# Reshaping a nanobody against a putative transposase

Our target was a putative transposase.

Target sequence: MYSYNRCDRNPERNHKKIRKKKGYFCLQVKGNQKALKEDIEDYFADKGFRKKLKGEGMYSRKTEKQRGRLETREYYYTEEIEWFIKRNKEWKEVKGIGASILTTEENGKKQEQKRYYITNITGEWKNL

Starting nanobody sequence: QVQLQESGGGLVQTGGSLRLSCKASGRNFELRRAAWSRQAPGKQREFVASIIVKFDLEYYSGSVKGRFTVSRDNAKETVYLQMNDLKPEDSAVYYCAAYAKPYDQGDSTYPWYWGRGTQVTVSS

This is the structural model for those sequences.
């Protein structure tokens, strides 16, 4: 079922099909939505809430090694977002927010890429 | 630069209360997040509580939930930790940490600042 696929880099065509039928979405938050991104960044940067999400099973991690390159992908998710809706009322249809952190290690160099997501698709966060 | 100073530690009997303060000082900064941690002798530093200031959103470790309350006073640039129903296991040096944005710094990464700690001792 396409609606249960990962948010990260999902084809827009597939999202349009789901939205057209039931209004479901999973969208990456881009830099041109500065205020929205900053709120989500501040939440997922907090060590306390990261610990909370790990303890609640709202965290996953996958490590892959290919051609001497180590990639670690971490995912955090929450549906406890009343604070987010209060501050971002135009996004009241959002039911969850997420973050992914890609850490790449190659030749002693470590790089990190963070992405943030909003979705109204619940129950499928592990397929991000 | 931002500097953090904890105060309010001391000796208290089991069942008692203490209120810790963490005053952030400096020029042209925005306090964004704060956290309390503690370290007892011979143990690793552990998370106690955090607050995301602009959301007024708080989180507590399981060992202190229901007994401790983190809060803030915007006018004084101060974060508090109210500790009630204290137990000998709560004895530790308590540290405040803050994520503060100096207005005169550019984009991206904001530094964490750490206080020197304040001792809390709970007698049996």
């Amino acid at each position: 079922m396409y609606s249960y696929n990962r948010c990260d880099r999902n084809p827009e065509r597939n999202h349009k099909k789901i939205r057209k039928k039931k209004g479901y979405f999973c969208l990456q938050v881009k830099g041109n939505q500065k205020a929205l991104k900053e709120d989500i960044e501040d939440y997922f940067a907090d060590k306390g809430f990261r610990k909370k999400l790990k303890g609640e099973g709202m965290y996953s991690r996958k490590t892959e090694k290919q051609r001497g390159r180590l990639e670690t992908r971490e995912y955090y998710y929450t549906e406890e977002i009343e604070w987010f809706i209060k501050r971002n009322k135009e996004w009241k249809e959002v039911k969850g927010i997420g973050a992914s952190i890609l850490t790449t290690e190659e030749n002693g160099k470590k790089q990190e890429q963070k992405r943030y997501y909003i979705t109204n698709i619940t129950g499928e966060w592990k397929n991000l | 630069q931002v500097q953090l100073q904890e105060s309010g530690g001391g000796l208290v009997q089991t069942g008692g209360s203490l209120r810790l303060s963490c005053k952030a000082s400096g020029r042209n900064f925005e306090l964004r997040r704060a956290a309390w941690s503690r370290q007892a002798p011979g143990k690793q530093r552990e998370f106690v509580a955090s607050i995301i200031v602009k959301f007024d959103l708080e989180y507590y470790s399981g060992s202190v939930k229901g007994r401790f309350t983190v809060s803030r006073d915007n006018a004084k640039e101060t974060v508090y930790l109210q500790m009630n129903d204290l137990k000998p296991e709560d004895s530790a040096v308590y540290y405040c940490a803050a994520y503060a944005k100096p207005y005169d710094q550019g984009d991206s990464t904001y530094p964490w600042y750490w206080g020197r700690g304040t001792q809390v001792t709970v007698s049996s």

Every structure and binding effect you will meet here came from computation, and none was measured.

## 1. Tyr59Trp

We begin in the binder's CDR2, numbering sequentially along the chain. The Tyr59Trp variant's predicted engagement with the target faded. Tyrosine had rested against the target's Gly48, Phe49 and Lys52, and tryptophan met those same residues. The larger ring found no new partner, though the contacts alone did not explain the decline. The starting design remained our best so far, the incumbent.

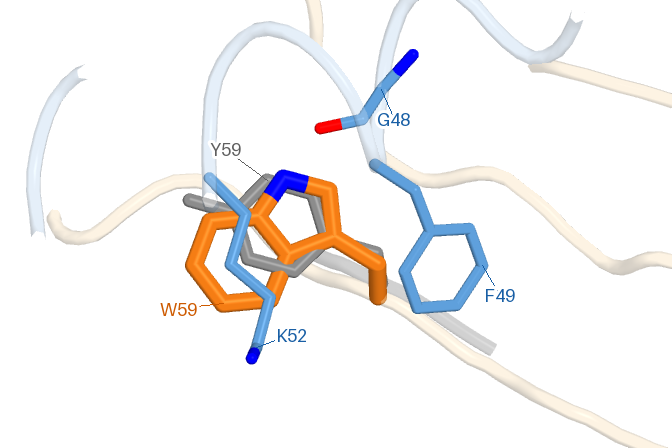
Tyr59Trp is shown with the old side chain in gray, the new one in orange, and the target's Gly48, Phe49 and Lys52 in blue. Each close-up shows one of several predicted models, with close polar atoms joined by dashes; the text counts only contacts that most of the models share.

## 2. Leu57Pro

It seemed from the modelling that the Leu57Pro variant bound far less strongly than the incumbent. This CDR2 leucine had nestled against three target aromatics, Tyr43, Phe49 and Trp83. With proline, no reliable binding arrangement emerged. Proline has less reach and restricts the backbone, so it may have cost both packing and loop shape.

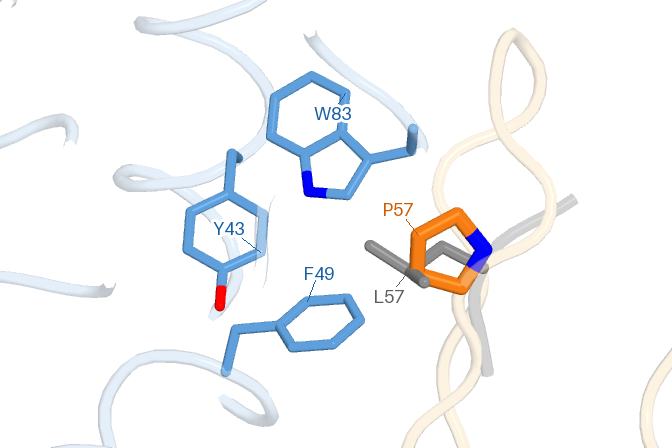
Leu57Pro is shown beside the target's Tyr43, Phe49 and Trp83.

## 3. Arg33Pro/Ile52Glu

As a variant of the incumbent, Arg33Pro/Ile52Glu was predicted to be a much weaker binder. In CDR1, Arg33 had touched the target's Ala45 and Asp46 and hydrogen-bonded to the Ala45 backbone. In CDR2, Ile52 had lain against the target's Tyr43, Asp46 and Phe49.

The variant could not be placed with confidence. Proline may have distorted CDR1, and glutamate would bring a negative charge near aromatic rings and an aspartate, but we could not divide the blame.

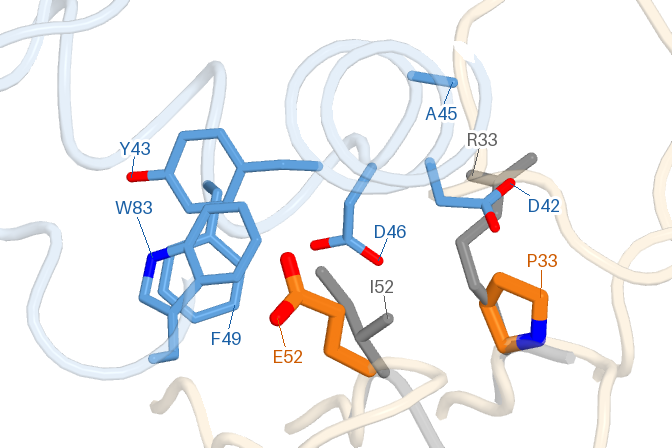
Arg33Pro/Ile52Glu is overlaid on the incumbent's pose, near the target's Tyr43, Ala45, Asp46 and Phe49.

## 4. Ile52Thr

For the Ile52Thr variant, the computed strength of binding shrank sharply. Threonine branches like isoleucine but is smaller and more polar, and it left the complex without a dependable pose. The likely lesson was that the target's Tyr43 and Phe49 needed a substantial hydrophobic partner here. The starting design still stood.

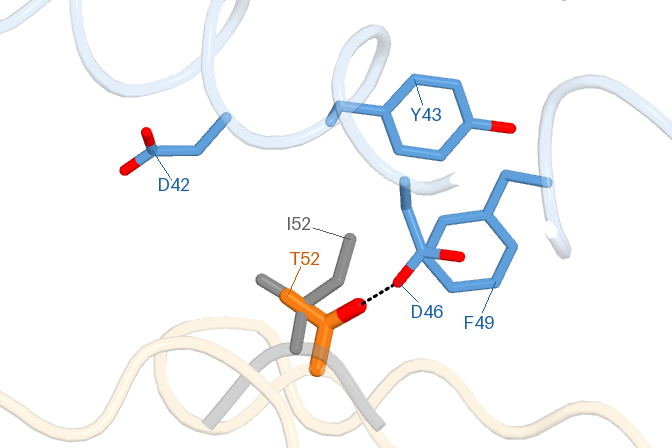
Ile52Thr is shown among the target's Asp42, Tyr43, Asp46 and Phe49.

## 5. Lys54Leu/Glu58Thr

Provided Lys54Leu/Glu58Thr was present, the binder's hold on the target was expected to tighten. Both positions lay in CDR2. Lys54 had formed salt bridges with the target's Asp39 and Asp42, but also sat close to its positively charged Arg87. Leucine gave up the bridges and leaned on that arginine alone. Binder position 58 only grazed the target's Phe49, before and after.

Elsewhere, the binder's Arg32 and Arg33 gained packing against the target's Asp42, while binder Phe55 lost touch with target Tyr43. Relief of charge repulsion was a plausible explanation, although neither replacement was tested alone. Both were carried forward in the new incumbent.

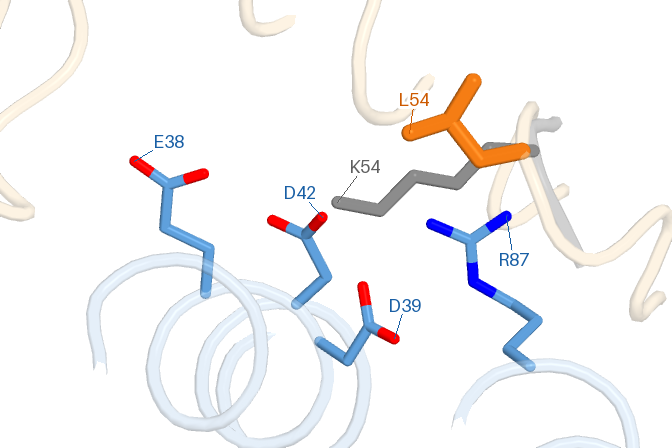
Lys54Leu is shown with the target's Glu38, Asp39, Asp42 and Arg87.

## 6. Arg32Tyr

The Arg32Tyr variant's modelled engagement with the target fell away steeply. In the incumbent, this CDR1 arginine made salt bridges with the target's Glu38 and Asp42. Neutral tyrosine could not supply those, and no convincing pose was found. This acidic stretch of helix apparently favored a long, positive side chain at binder position 32, and arginine stayed.

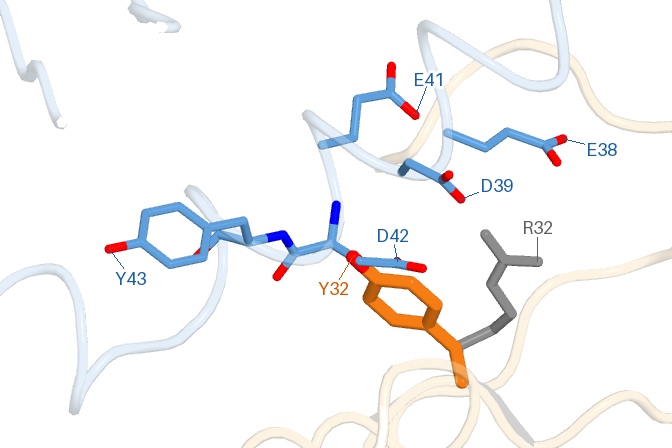
Arg32Tyr is overlaid on the incumbent's pose, beside the target's Glu38, Asp39, Glu41 and Asp42.

## 7. Arg33Val

The Arg33Val variant appeared, in the prediction, to bind more strongly than the incumbent. Arginine had contacted the target's Asp42 and Ala45, donating a hydrogen bond to the latter's backbone. Valine surrendered that bond and settled against the target's Asp42 and Asp46.

Now consider the binder's CDR3, where nothing had been replaced. Its Tyr99 and Trp112 gained packing against the target's Ala45, and its Lys101 against the target's Glu38. A compact residue in CDR1 may have given that loop room to approach. This design became the incumbent.

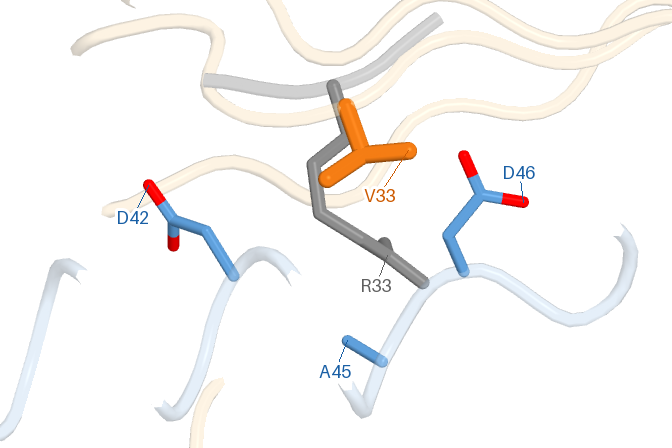
Arg33Val is shown next to the target's Asp42, Ala45 and Asp46.

## 8. Leu57Asn

As a variant of the incumbent, Leu57Asn was a weaker binder by prediction. Leucine had reached the target's Tyr43, Phe49 and Trp83, whereas asparagine kept only Phe49. A polar amide was probably a poor match for that aromatic patch. Together with the proline result, this suggested that hydrophobic reach mattered here, and leucine was retained.

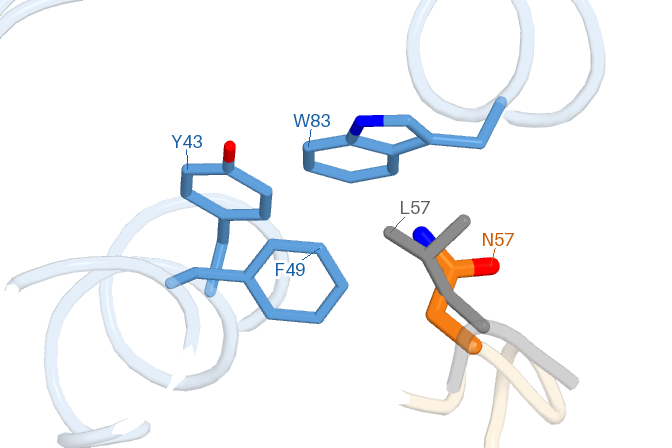
Leu57Asn is shown with the target's Tyr43, Phe49 and Trp83.

## 9. Leu54Ser/Phe55Gly

For the Leu54Ser/Phe55Gly variant, the predicted strength of binding persisted at about the incumbent's level. In CDR2, serine still met the target's Arg87, as leucine had. Phe55 had pressed against the target's Asp39, Trp83 and Arg87, while glycine merely brushed Trp83.

The binder's Arg32 gained a salt bridge to target Asp39 but also came near the like charge of target Arg87, and binder Ile52 traded target Asp46 for Trp83. Gains and losses may have cancelled. The pair was not adopted.

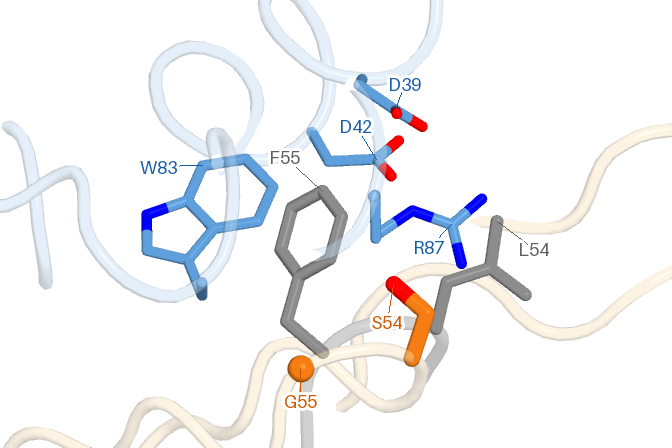
Leu54Ser/Phe55Gly is shown near the target's Asp39, Asp42, Trp83 and Arg87.

## 10. Tyr59Trp

With Tyr59Trp present, this time in the updated incumbent, the binder's hold was expected to loosen greatly. Tryptophan kept tyrosine's contacts with the target's Gly48, Phe49 and Lys52 and even added a hydrogen bond to the Gly48 backbone. But the binder shifted, and its Leu54 lost the target's Arg87. Having fared worse in both backgrounds, tryptophan was perhaps too bulky for this spot. Tyrosine stayed.

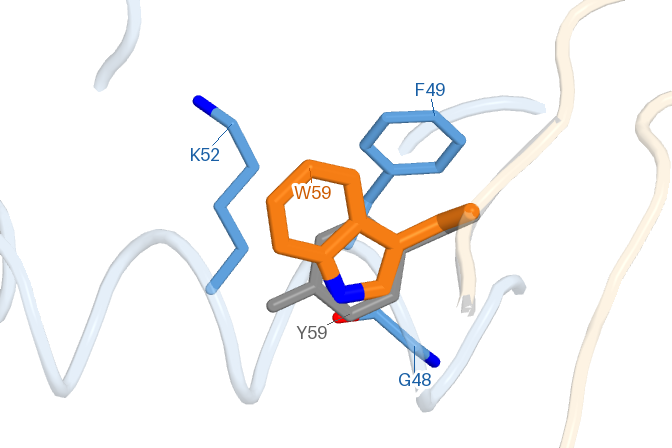
Tyr59Trp is shown against the target's Gly48, Phe49 and Lys52.

## 11. Phe55Gly

The Phe55Gly variant's computed engagement with the target intensified. The ring's packing against the target's Asp39, Trp83 and Arg87 gave way to faint contact with the last two. Once again, the binder's Arg32 gained a salt bridge to target Asp39 while nearing target Arg87. Binder Ser50 picked up target Phe49, and binder Ile52 let go of target Asp46.

Why might less side chain help? Removing the ring may have opened the way for that salt bridge, or glycine may have eased the CDR2 turn. Design 9 differed only in having serine at position 54, which suggested that leucine was the better neighbor for this glycine. Phe55Gly joined the incumbent.

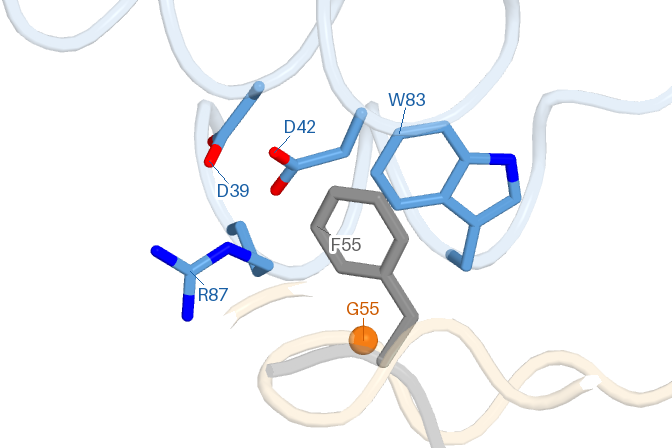
Phe55Gly is shown beside the target's Asp39, Asp42, Trp83 and Arg87.

## 12. Ala35Ser

It seemed from the calculation that the Ala35Ser variant bound about as strongly as the incumbent. At this CDR1 position, alanine and serine each only skimmed the target's Asp46. The added hydroxyl apparently found nothing useful to do, and alanine remained.

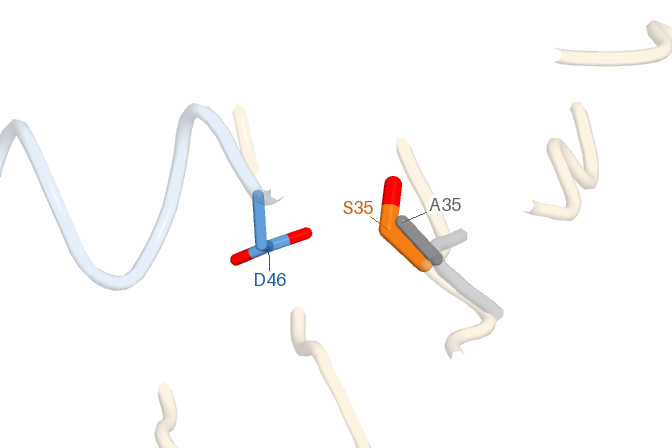
Ala35Ser is shown near the target's Asp46.

## 13. Lys101Arg

As a variant of the incumbent, Lys101Arg was predicted to be a roughly equal binder. Either CDR3 side chain lay against the target's Glu38 and formed a salt bridge with it. The two positive groups seemed interchangeable here, and the incumbent kept lysine.

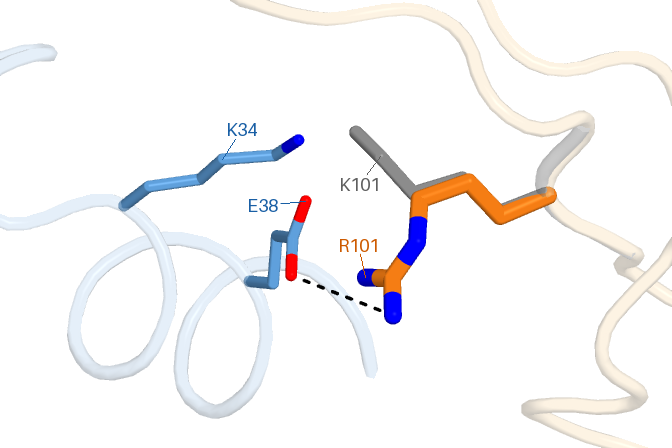
Lys101Arg is shown with the target's Lys34 and Glu38.

## 14. Ser108Leu

For the Ser108Leu variant, the modelled strength of binding stayed much the same. This CDR3 serine had made glancing contact with the target's Lys37 and Glu41, and leucine just reached Glu41. That charged rim probably offered little for a hydrophobic side chain to bury itself against. The replacement was dropped.

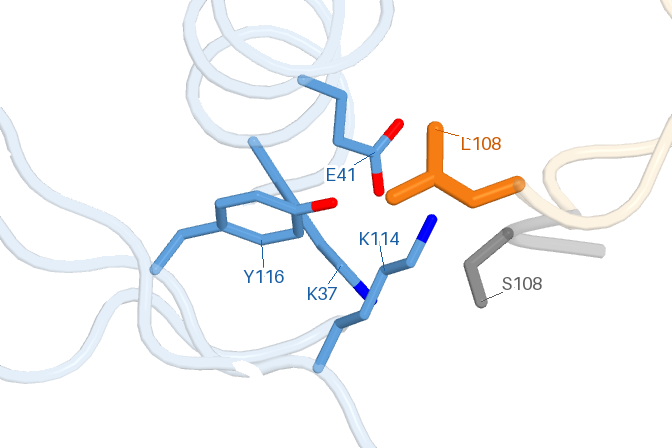
Ser108Leu is shown near the target's Lys37, Glu41, Lys114 and Tyr116.

## 15. Ile52Phe/Leu57Met

Provided Ile52Phe/Leu57Met was present, the binder's hold was predicted to loosen. Phenylalanine kept isoleucine's target partners, Asp42, Tyr43, Phe49 and Trp83. Methionine retained the target's Phe49 but lost its Tyr43, Glu80 and Trp83.

The effects spread. Binder Leu54 gained the target's Asp39, Asp42 and Trp83, but binder Arg32 lost its salt bridges to target Glu38 and Asp39, and binder Val33 parted from target Asp42. Repacking CDR2 may have unsettled CDR1, though neither replacement could be singled out. Neither was kept.

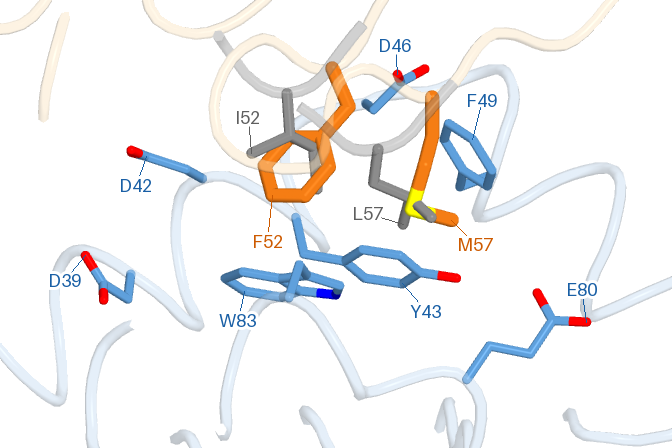
Ile52Phe/Leu57Met is shown among the target's Asp42, Tyr43, Phe49, Glu80 and Trp83.

## 16. Asp107Gly

The Asp107Gly variant's predicted engagement with the target remained about steady. Neither residue at this CDR3 position made lasting contact with the target, which probably explained why losing the charge mattered so little. The incumbent was unchanged.

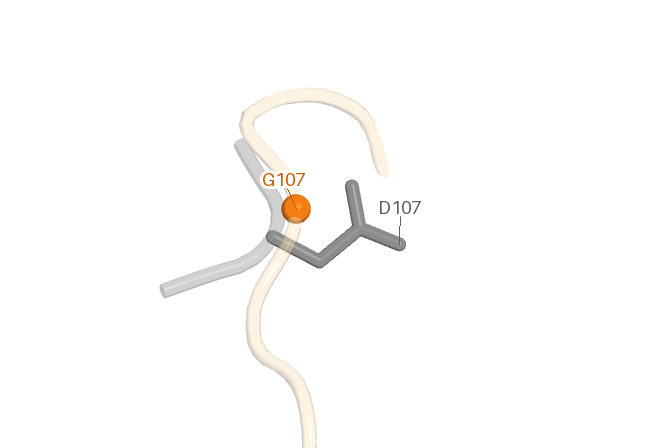
Asp107Gly is shown with no target residue close enough to be drawn.

## What this target asked of a binder

The best design overall was design 11, carrying Arg33Val/Lys54Leu/Phe55Gly/Glu58Thr. It was predicted to bind far better than the starting nanobody, and its interface was modelled with confidence.

Final nanobody sequence: QVQLQESGGGLVQTGGSLRLSCKASGRNFELRVAAWSRQAPGKQREFVASIIVLGDLTYYSGSVKGRFTVSRDNAKETVYLQMNDLKPEDSAVYYCAAYAKPYDQGDSTYPWYWGRGTQVTVSS

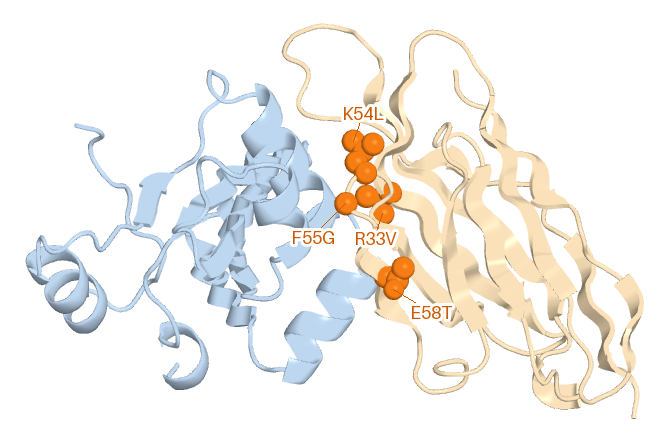
The whole final complex is shown with the target in pale blue, the binder in pale orange, and the side chains that differ from the start as orange spheres.

So what did the predictions favor? First, they favored branched hydrophobic side chains, Ile52 and Leu57, against the target's Tyr43, Phe49 and Trp83. Alongside, binder Tyr59 covered the target's Gly48, Phe49 and Lys52, with framework Phe47 also meeting that glycine.

Second, they favored well-placed positive charge: binder Arg32 facing the target's Glu38, Asp39 and Asp42, and lysine or arginine at binder position 101 facing Glu38. At binder position 54, beside the target's Arg87, the best design had neutral leucine, although it arrived together with Thr58.

Third, they favored small residues at binder positions 33 and 55, where valine and glycine seemed to let other residues engage. In the final model, the binder's Tyr99 and Trp112 rested on the target's Ala45, with the tryptophan hydrogen-bonding to its backbone, and binder Ser50 hydrogen-bonded to target Asp46.

The predictions argued against polar residues at binder positions 52 and 57, proline at 57, the Phe52/Met57 pair, tyrosine at 32 and tryptophan at 59. The replacements tried at the fringe, at binder positions 35, 107 and 108, made little predicted difference.